# Tuning an antibody against an acyl carrier protein

The target is an acyl carrier protein from Streptomycetaceae, or possibly one domain of it. The site is mostly helical, centered on the stretch from its thirty-sixth residue to the loop just past the fiftieth, with both ends of the chain nearby.

Target sequence: MDEEIRQVIAGAPKLRDIVPGLPADADLWDAGMDSVTSVQMMLLLEDHYGVEFPQAVLTRETFTSIRSIGSALAPLLDEQRATPR

Starting antibody Fv, heavy and light variable domains: VH: DVQLQESGPSLVKPSQTLSLTCSVTGDTRNLNRWSWIRKFPGNRLEYMGYVRLSGGTNYNPSLKSRISITRDTSKNQYYLDLNSVTTEDTATYYCANIARGYWGQGTLVTVSA VL: DIVLTQSPATLSVTPGNSVSLSCRASQSVQLELHWYQQKSHESPRLLIKYANILQSGIPSRFSGSGSGTDFTLSINSVETEDFGMYFCQQSSGSAYTFGGGTKLEIK

Modelled complex:
Amino acid sequence: MDEEIRQVIAGAPKLRDIVPGLPADADLWDAGMDSVTSVQMMLLLEDHYGVEFPQAVLTRETFTSIRSIGSALAPLLDEQRATPR
Amino acid sequence: DVQLQESGPSLVKPSQTLSLTCSVTGDTRNLNRWSWIRKFPGNRLEYMGYVRLSGGTNYNPSLKSRISITRDTSKNQYYLDLNSVTTEDTATYYCANIARGYWGQGTLVTVSA
Amino acid sequence: DIVLTQSPATLSVTPGNSVSLSCRASQSVQLELHWYQQKSHESPRLLIKYANILQSGIPSRFSGSGSGTDFTLSINSVETEDFGMYFCQQSSGSAYTFGGGTKLEIK
């Protein structure tokens, strides 16, 4: 999951050169992410995974690292895979 | 890769219901919104609506009284029904997953007496 | 409804020259503006998502800019395969809308 997230967020221009060597628990804000880029990252993730982040999840802590993004995505993907009847 | 194909009649008479099917193959993981878009003569594109895998829908307000978009997740098929058509509904109809940029090849539907 | 106004309606260009296509929204769409190319008898092809994110497989001569209400698609050194229709699309409103398109044609 961390590698898939890495590829998705690298679509944001400001993250393109930062993310390929960045450890999954490294702080993205310290690495150069800004508020505009964080919105683009969120939207790219929603498109890729087919989810909508709940308002409660839209926090700086959630988007601090590749690892924290993955932790926020996991329950949303589990709900999605619980197939509708 | 993901492939989308529209199917259905190419000719529909006024006042009838236009019914189209979108058949999807390939890796559909995380593809949760399936849309219908049409292109009129003169190159104007119109978003018609989408259906979520859960069955929830979003419709263009201009079509809300006439449109139904449904799905059969076991077949990976998504359906458009447009009621009470007129000649103004003549268009090329596309199914798509807009978020991921996947589009079918389109199917021309002519509404004529 | 959010109206997207594209200009010019038609743009004639000699291959090798650069062009800019405009899309103006009737209200802010923030960054939720996307660009498509459509050639005759083909499906729309997504070029740019979220104002400036170039999609995989799209040549780097394409770029996007803008936010809020004013957006631009730029094509640096137009090639013969670039002629066709270009549409902007917004995903901010309750229903998605498309612009009326710009036809890019050979001069």

Residues are numbered sequentially along each chain. Every structure and binding outcome here is a prediction from a modeled complex, not a measurement. Each variant is built on and compared with the reference, the best design so far.

## Heavy-chain N32Q and R100L

Q: How do heavy-chain N32Q (CDR-H1) and R100L (CDR-H3) affect binding strength?

A: Predicted strength decreases sharply. In the reference, N32 hydrogen-bonds to the backbone of target G50, and R100 to that of target H48. Glutamine is longer and leucine's side chain cannot hydrogen-bond, so either could disturb these anchors. The variant cannot be placed reliably, leaving its contacts unknown.

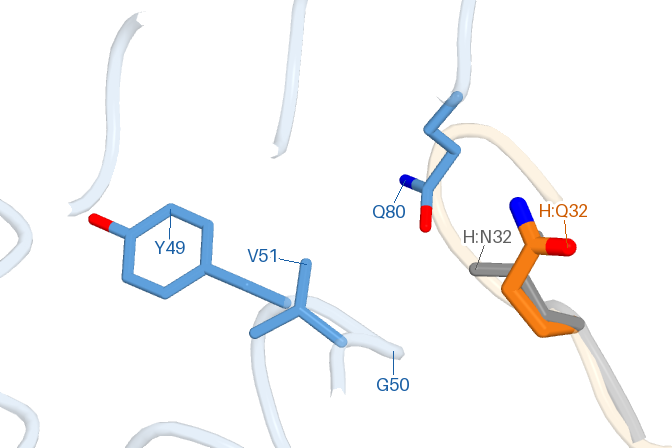
Heavy-chain N32Q overlaid on the reference pose near target Y49, G50 and Q80, with the old side chain gray, the new one orange and target residues blue. These views use one predicted model apiece and draw its polar contacts as dashes; the description keeps to bonds found in a majority of the models.

## Heavy-chain N30R

Q: What does heavy-chain N30R, in CDR-H1, do to binding?

A: It leaves predicted binding about unchanged. Arginine keeps the contact with target Y49 and adds a salt bridge to target E4 and a hydrogen bond to target H48. However, heavy-chain positions 30 and 32 both lose their bonds to the target G50 backbone, which may cancel the benefit. The reference stays.

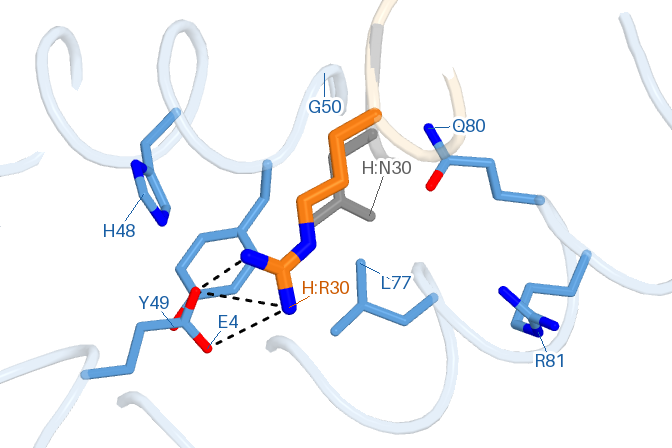
Heavy-chain N30R with target E4, H48, Y49 and G50.

## Light-chain A51V

Q: Is light-chain A51V, in CDR-L2, a gain, a loss or neutral?

A: A predicted gain, and it becomes the reference. Neither alanine nor valine touches the target consistently, and heavy-chain N32 even stops resting against target G50. Valine might steady its loop, but the contacts do not explain the result.

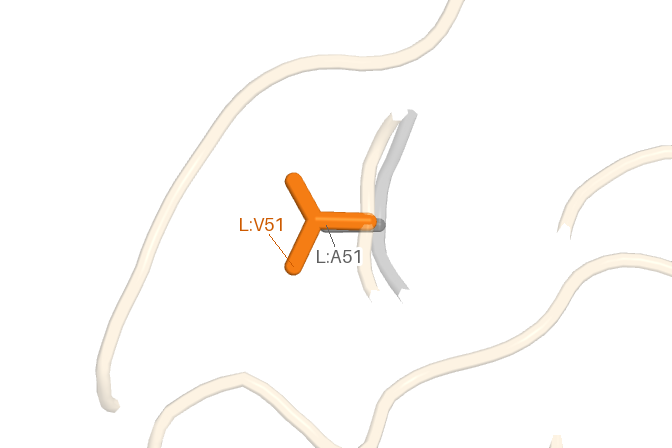
Light-chain A51V, with no target residue near enough to draw.

## Heavy-chain L31I and light-chain I53F

Q: What is the impact of heavy-chain L31I (CDR-H1) with light-chain I53F (CDR-L2)?

A: Modeled binding strength falls steeply. Heavy-chain position 31 makes no lasting contact either way. F53 keeps isoleucine's contacts with target G11, A12, Q40 and L44 and adds M41. Light-chain L54 gains a backbone bond to target G11, while heavy-chain N30 loses its bond to target Q80. The ring may displace its neighbors, though either change could be responsible.

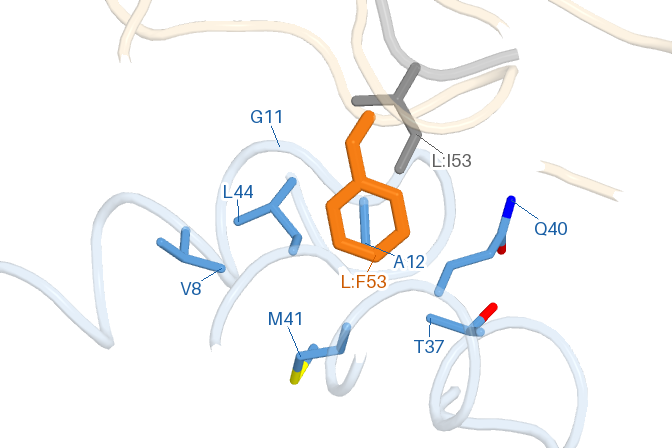
Light-chain I53F with target G11, A12, Q40, M41 and L44.

## Heavy-chain R33G and light-chain Y50R

Q: What do heavy-chain R33G (CDR-H1) and light-chain Y50R (CDR-L2) do to binding?

A: They greatly impair predicted binding. In the reference, R33 grazes target E52, while Y50 lies against target L43 and L44 and hydrogen-bonds to Q40 and D47. Glycine may loosen its loop, and arginine may suit the leucines poorly. With no trustworthy pose, neither idea can be checked.

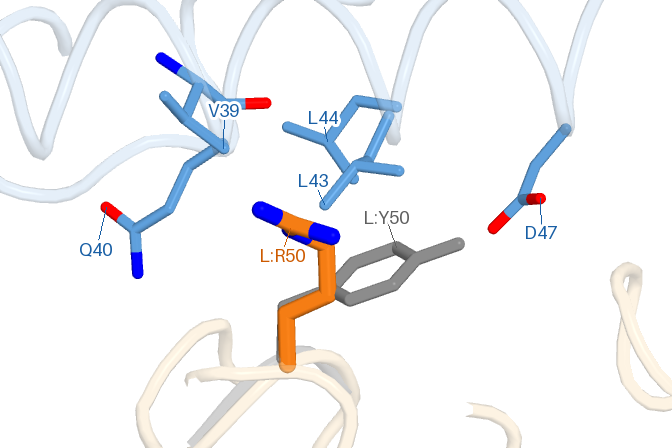
Light-chain Y50R overlaid on the reference pose near target Q40, L43, L44 and D47.

## Light-chain E32R and Y50H

Q: Do light-chain E32R (CDR-L1) and Y50H (CDR-L2) amount to a gain, a loss or neither?

A: A computed gain, and both changes enter the reference. E32 has no regular target contact, whereas arginine brushes target L43 and E46, plausibly a better charge match for this acidic helix. Histidine keeps tyrosine's bonds to target Q40 and D47 and its contact with L43, but not L44. The credit cannot be divided.

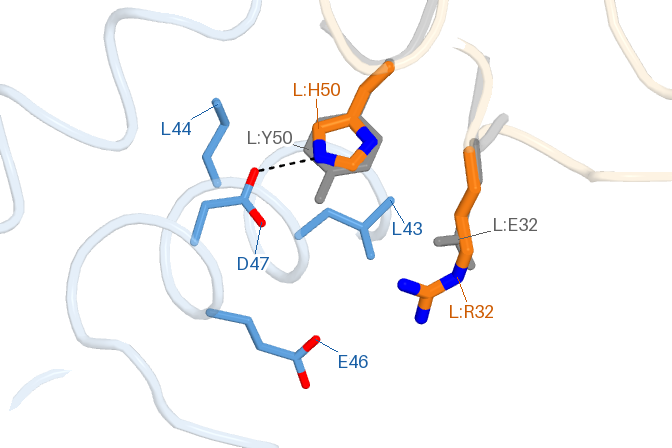
Light-chain E32R and Y50H with target L43, L44, E46 and D47.

## Light-chain R32K and I53L

Q: How does binding strength respond to light-chain R32K and I53L?

A: It is predicted to drop sharply. Lysine still skims target L43 but no longer E46, and leucine meets target Q40 and L44 as isoleucine does. Light-chain H50 loses its backbone bond to target Q40, and heavy-chain N32 leaves target Q80. Even conservative changes can apparently disturb the fit.

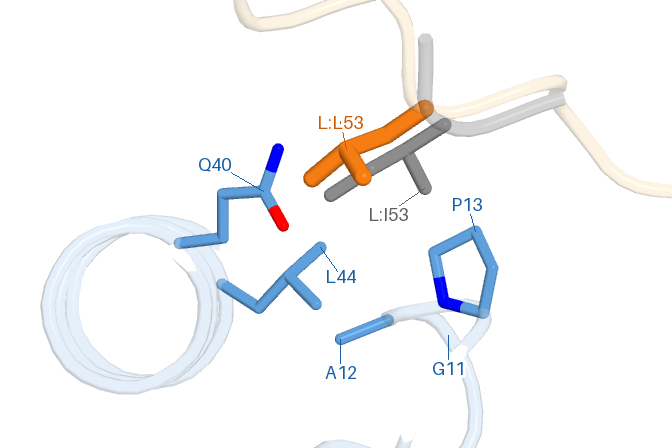
Light-chain I53L with target G11, A12, Q40 and L44.

## Heavy-chain N30G and light-chain R32K

Q: What happens to binding with heavy-chain N30G and light-chain R32K?

A: Modeled binding is badly impaired. N30 rests on target Y49, whereas glycine only skirts H48, Y49 and G50. Lysine settles against target L43 but again misses E46. R32K now appears in two much poorer variants, which casts suspicion on it without isolating it.

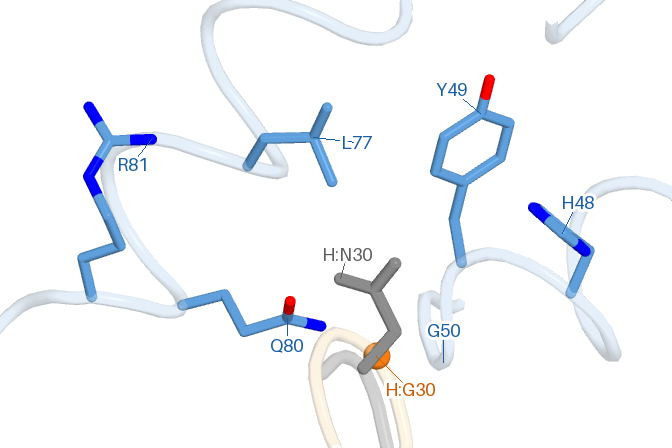
Heavy-chain N30G with target H48, Y49 and G50.

## Heavy-chain N32Y

Q: Does heavy-chain N32Y count as a gain, a loss or neutral?

A: A large predicted loss. Asparagine hydrogen-bonds to target Q80 and the G50 backbone, while tyrosine just leans on Y49 and Q80. A new salt bridge from light-chain R32 to target E46 does not compensate. The position seems to need a compact polar group that can meet the target backbone.

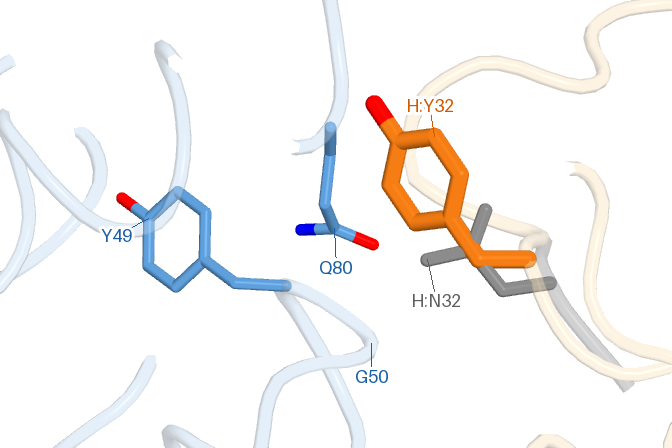
Heavy-chain N32Y with target Y49, G50 and Q80.

## Heavy-chain R33Y and R100A

Q: What effect do heavy-chain R33Y and R100A have on binding strength?

A: Predicted strength decreases. Tyrosine trades the salt bridge to target E52 for contact with G50, and alanine gives up arginine's hold on target H48. Heavy-chain N32 gains a bond to the target Y49 backbone. Removing two positive charges opposite an acidic surface is a likely cost, though their shares are unknown.

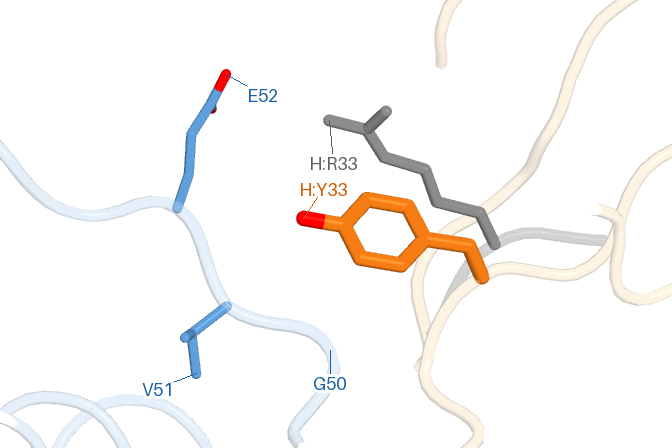
Heavy-chain R33Y with target G50, V51 and E52.

## Heavy-chain R100N and light-chain R32A

Q: What do heavy-chain R100N and light-chain R32A do to binding?

A: They are expected to impair it severely. Asparagine keeps the bond to the target H48 backbone and adds one to its side chain, but alanine falls short of target L43 and E46. The antibody shifts, breaking the heavy-chain R52 salt bridge to target E52 and the light-chain H50 backbone bond to target Q40. One or both arginines may help hold the orientation.

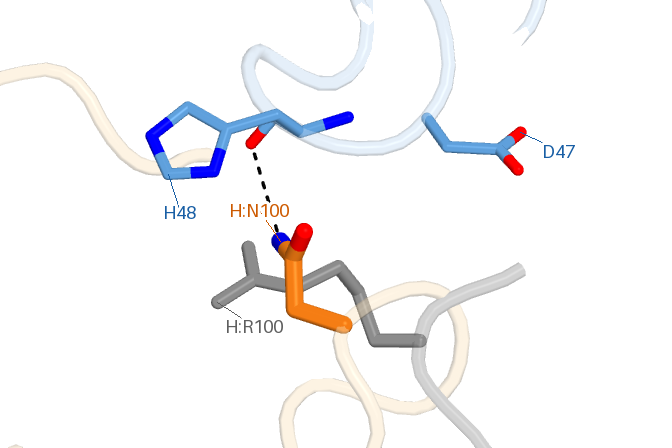
Heavy-chain R100N with target D47 and H48.

## Light-chain N52H

Q: Is light-chain N52H, in CDR-L2, a gain, a loss or neutral?

A: A large modeled loss. Asparagine hydrogen-bonds to target Q40, which histidine hardly reaches. Light-chain H50 and I53 also lose their hold on Q40, and light-chain L31 leaves target V39. Despite new bonds elsewhere, including light-chain R32 to target E46, the bulkier ring appears to unsettle the whole cluster around Q40.

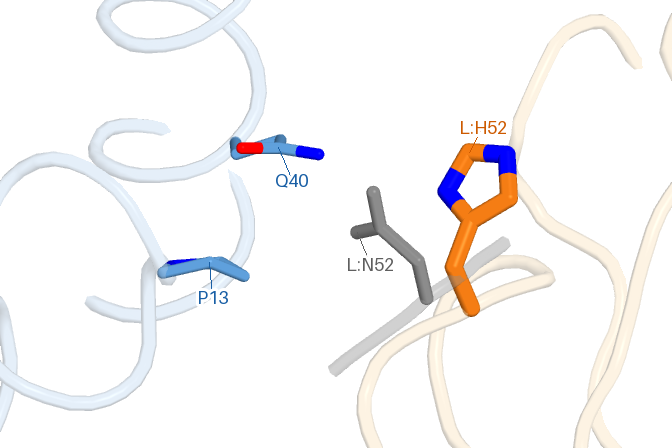
Light-chain N52H with target P13 and Q40.

## Heavy-chain R52K and light-chain H50I

Q: How do heavy-chain R52K (CDR-H2) and light-chain H50I affect binding strength?

A: Predicted strength increases, and both changes join the reference. Lysine preserves the salt bridge to target E52. Isoleucine gives up the hydrogen bond to target D47 but keeps the backbone bond to Q40 and nestles against Q40, L43 and L44. Heavy-chain N30 also regains its backbone bond with target G50. A nonpolar side chain plausibly suits the leucines, although neither change is tested alone.

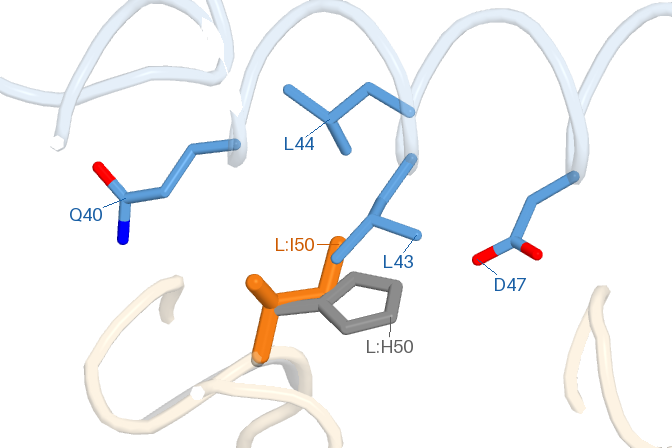
Light-chain H50I with target Q40, L43, L44 and D47.

## Heavy-chain K52Y

Q: What does heavy-chain K52Y do to binding?

A: It impairs computed binding. Lysine forms a salt bridge with target E52, whereas tyrosine makes only glancing contact, and heavy-chain N30 loses its backbone bond with target G50. Since arginine and lysine both make the bridge, positive charge is probably what matters here.

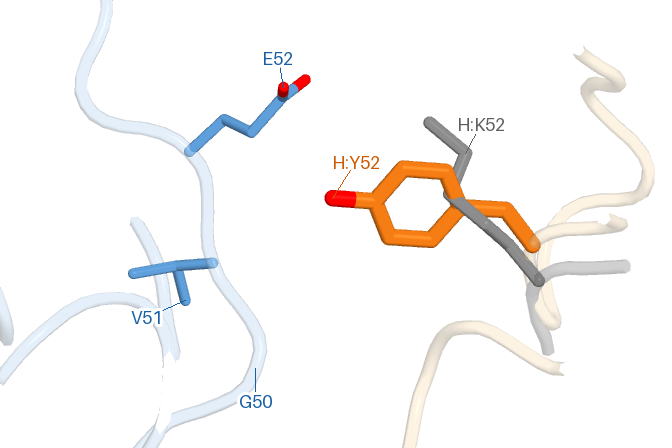
Heavy-chain K52Y with target G50, V51 and E52.

## Heavy-chain N32Y and light-chain L31W

Q: Is heavy-chain N32Y with light-chain L31W (CDR-L1) a gain, a loss or neutral?

A: A large predicted loss. Tyrosine leaves target G50 for Y49, Q80 and R81, and tryptophan contacts target V36 and Q40 in place of V39. Light-chain R32 bridges to target E46, but heavy-chain N30, heavy-chain K52 and light-chain I50 lose their bonds to target G50, E52 and Q40, respectively. The added bulk may pry the antibody off these anchors.

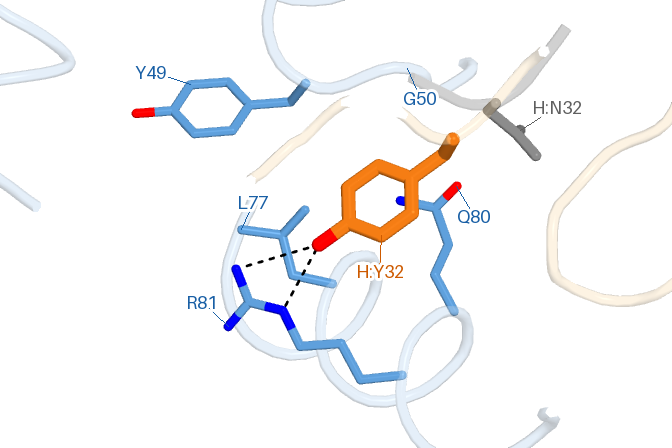
Heavy-chain N32Y with target Y49, G50, Q80 and R81.

## Heavy-chain R33K and light-chain K49Y

Q: What is the impact of heavy-chain R33K with the light-chain framework change K49Y?

A: Modeled binding strength decreases greatly. K33 keeps the salt bridge to target E52 but lies less closely against it, and heavy-chain K52 loses its own bridge. Y49 exchanges a salt bridge to target D47 for contact with L44. Light-chain R32 picks up target E46, yet the lost charge pairs probably matter more. Neither change is isolated.

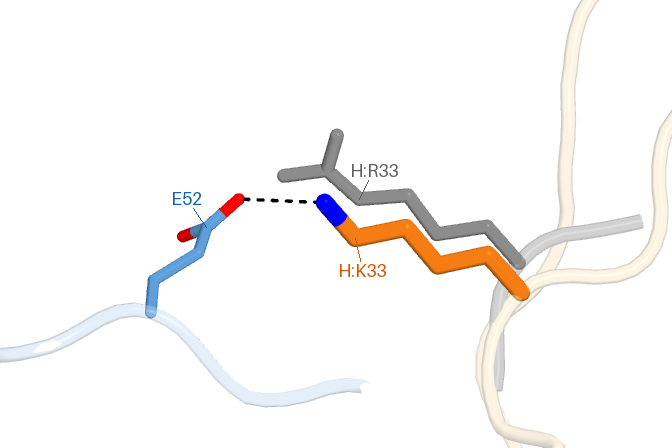
Heavy-chain R33K with target E52.

## Heavy-chain A99M

Q: What does heavy-chain A99M, in CDR-H3, do to binding?

A: It weakens predicted binding. Methionine sits against target D47 just as alanine does, gaining no new partner, while heavy-chain K52 loses its salt bridge to target E52. The longer side chain may nudge the heavy chain out of place.

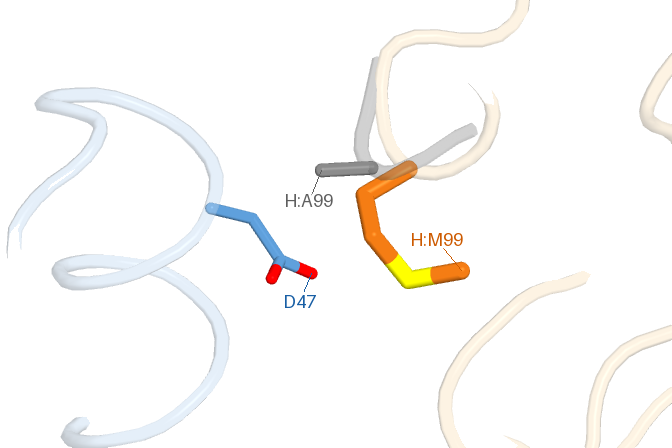
Heavy-chain A99M with target D47.

## Heavy-chain N32Y

Q: On the present reference, is heavy-chain N32Y alone a gain, a loss or neutral?

A: A predicted loss. Tyrosine contacts target Y49 and Q80 and hydrogen-bonds to R81, but abandons asparagine's bond to the G50 backbone. Heavy-chain N30 and K52 also lose their bonds to target G50 and E52. As before, the ring seems a poor substitute for a short polar anchor.

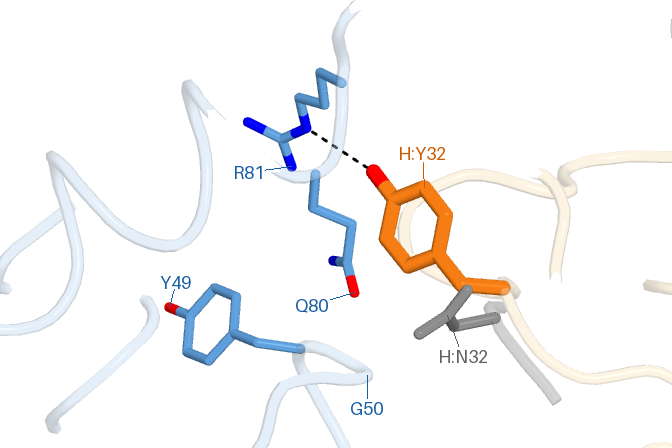
Heavy-chain N32Y with target Y49, G50, Q80 and R81.

## The best design

The best design carries heavy-chain R52K and light-chain E32R, Y50I (by way of histidine) and A51V. It is predicted to bind far better than the start, with a confidently modeled interface.

Final sequence: VH: DVQLQESGPSLVKPSQTLSLTCSVTGDTRNLNRWSWIRKFPGNRLEYMGYVKLSGGTNYNPSLKSRISITRDTSKNQYYLDLNSVTTEDTATYYCANIARGYWGQGTLVTVSA VL: DIVLTQSPATLSVTPGNSVSLSCRASQSVQLRLHWYQQKSHESPRLLIKIVNILQSGIPSRFSGSGSGTDFTLSINSVETEDFGMYFCQQSSGSAYTFGGGTKLEIK

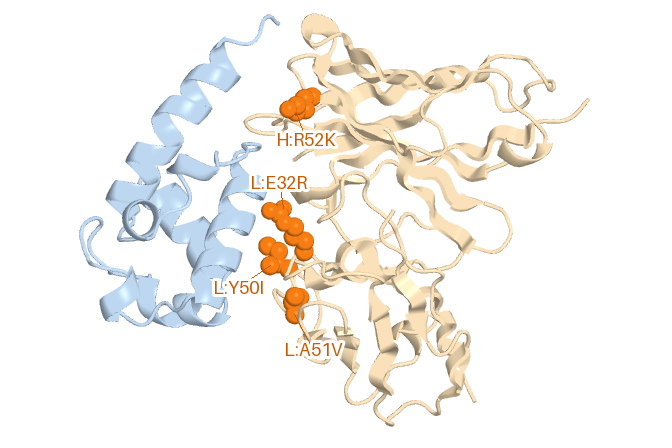
The whole final complex, with the target pale blue, the binder pale orange and side chains that differ from the start as orange spheres.

## What this target wants

The predictions favor positive charge opposite the target's acidic residues: heavy-chain R33 and K52 at target E52, and light-chain K49 at target D47. Arginine is also preferred at light-chain 32, beside target L43 and E46, and at heavy-chain 100, bonding to the target H48 backbone. Only heavy-chain 52 among these is tested singly.

They favor compact polar side chains at the hydrogen-bond anchors: heavy-chain N32 at the target G50 backbone, supported by heavy-chain N30, and light-chain N52 at target Q40. Around target V39, Q40, L43 and L44, they favor mid-sized nonpolar residues, namely light-chain L31, I50 and I53. Light-chain V51 helps without direct contact, and heavy-chain 99 does better small.

They disfavor rings at heavy-chain 32 and 52 or light-chain 52, and stripping positive charge from the interface. Above all, avoid buying a new contact at the expense of the bonds to target Q40, G50 and E52.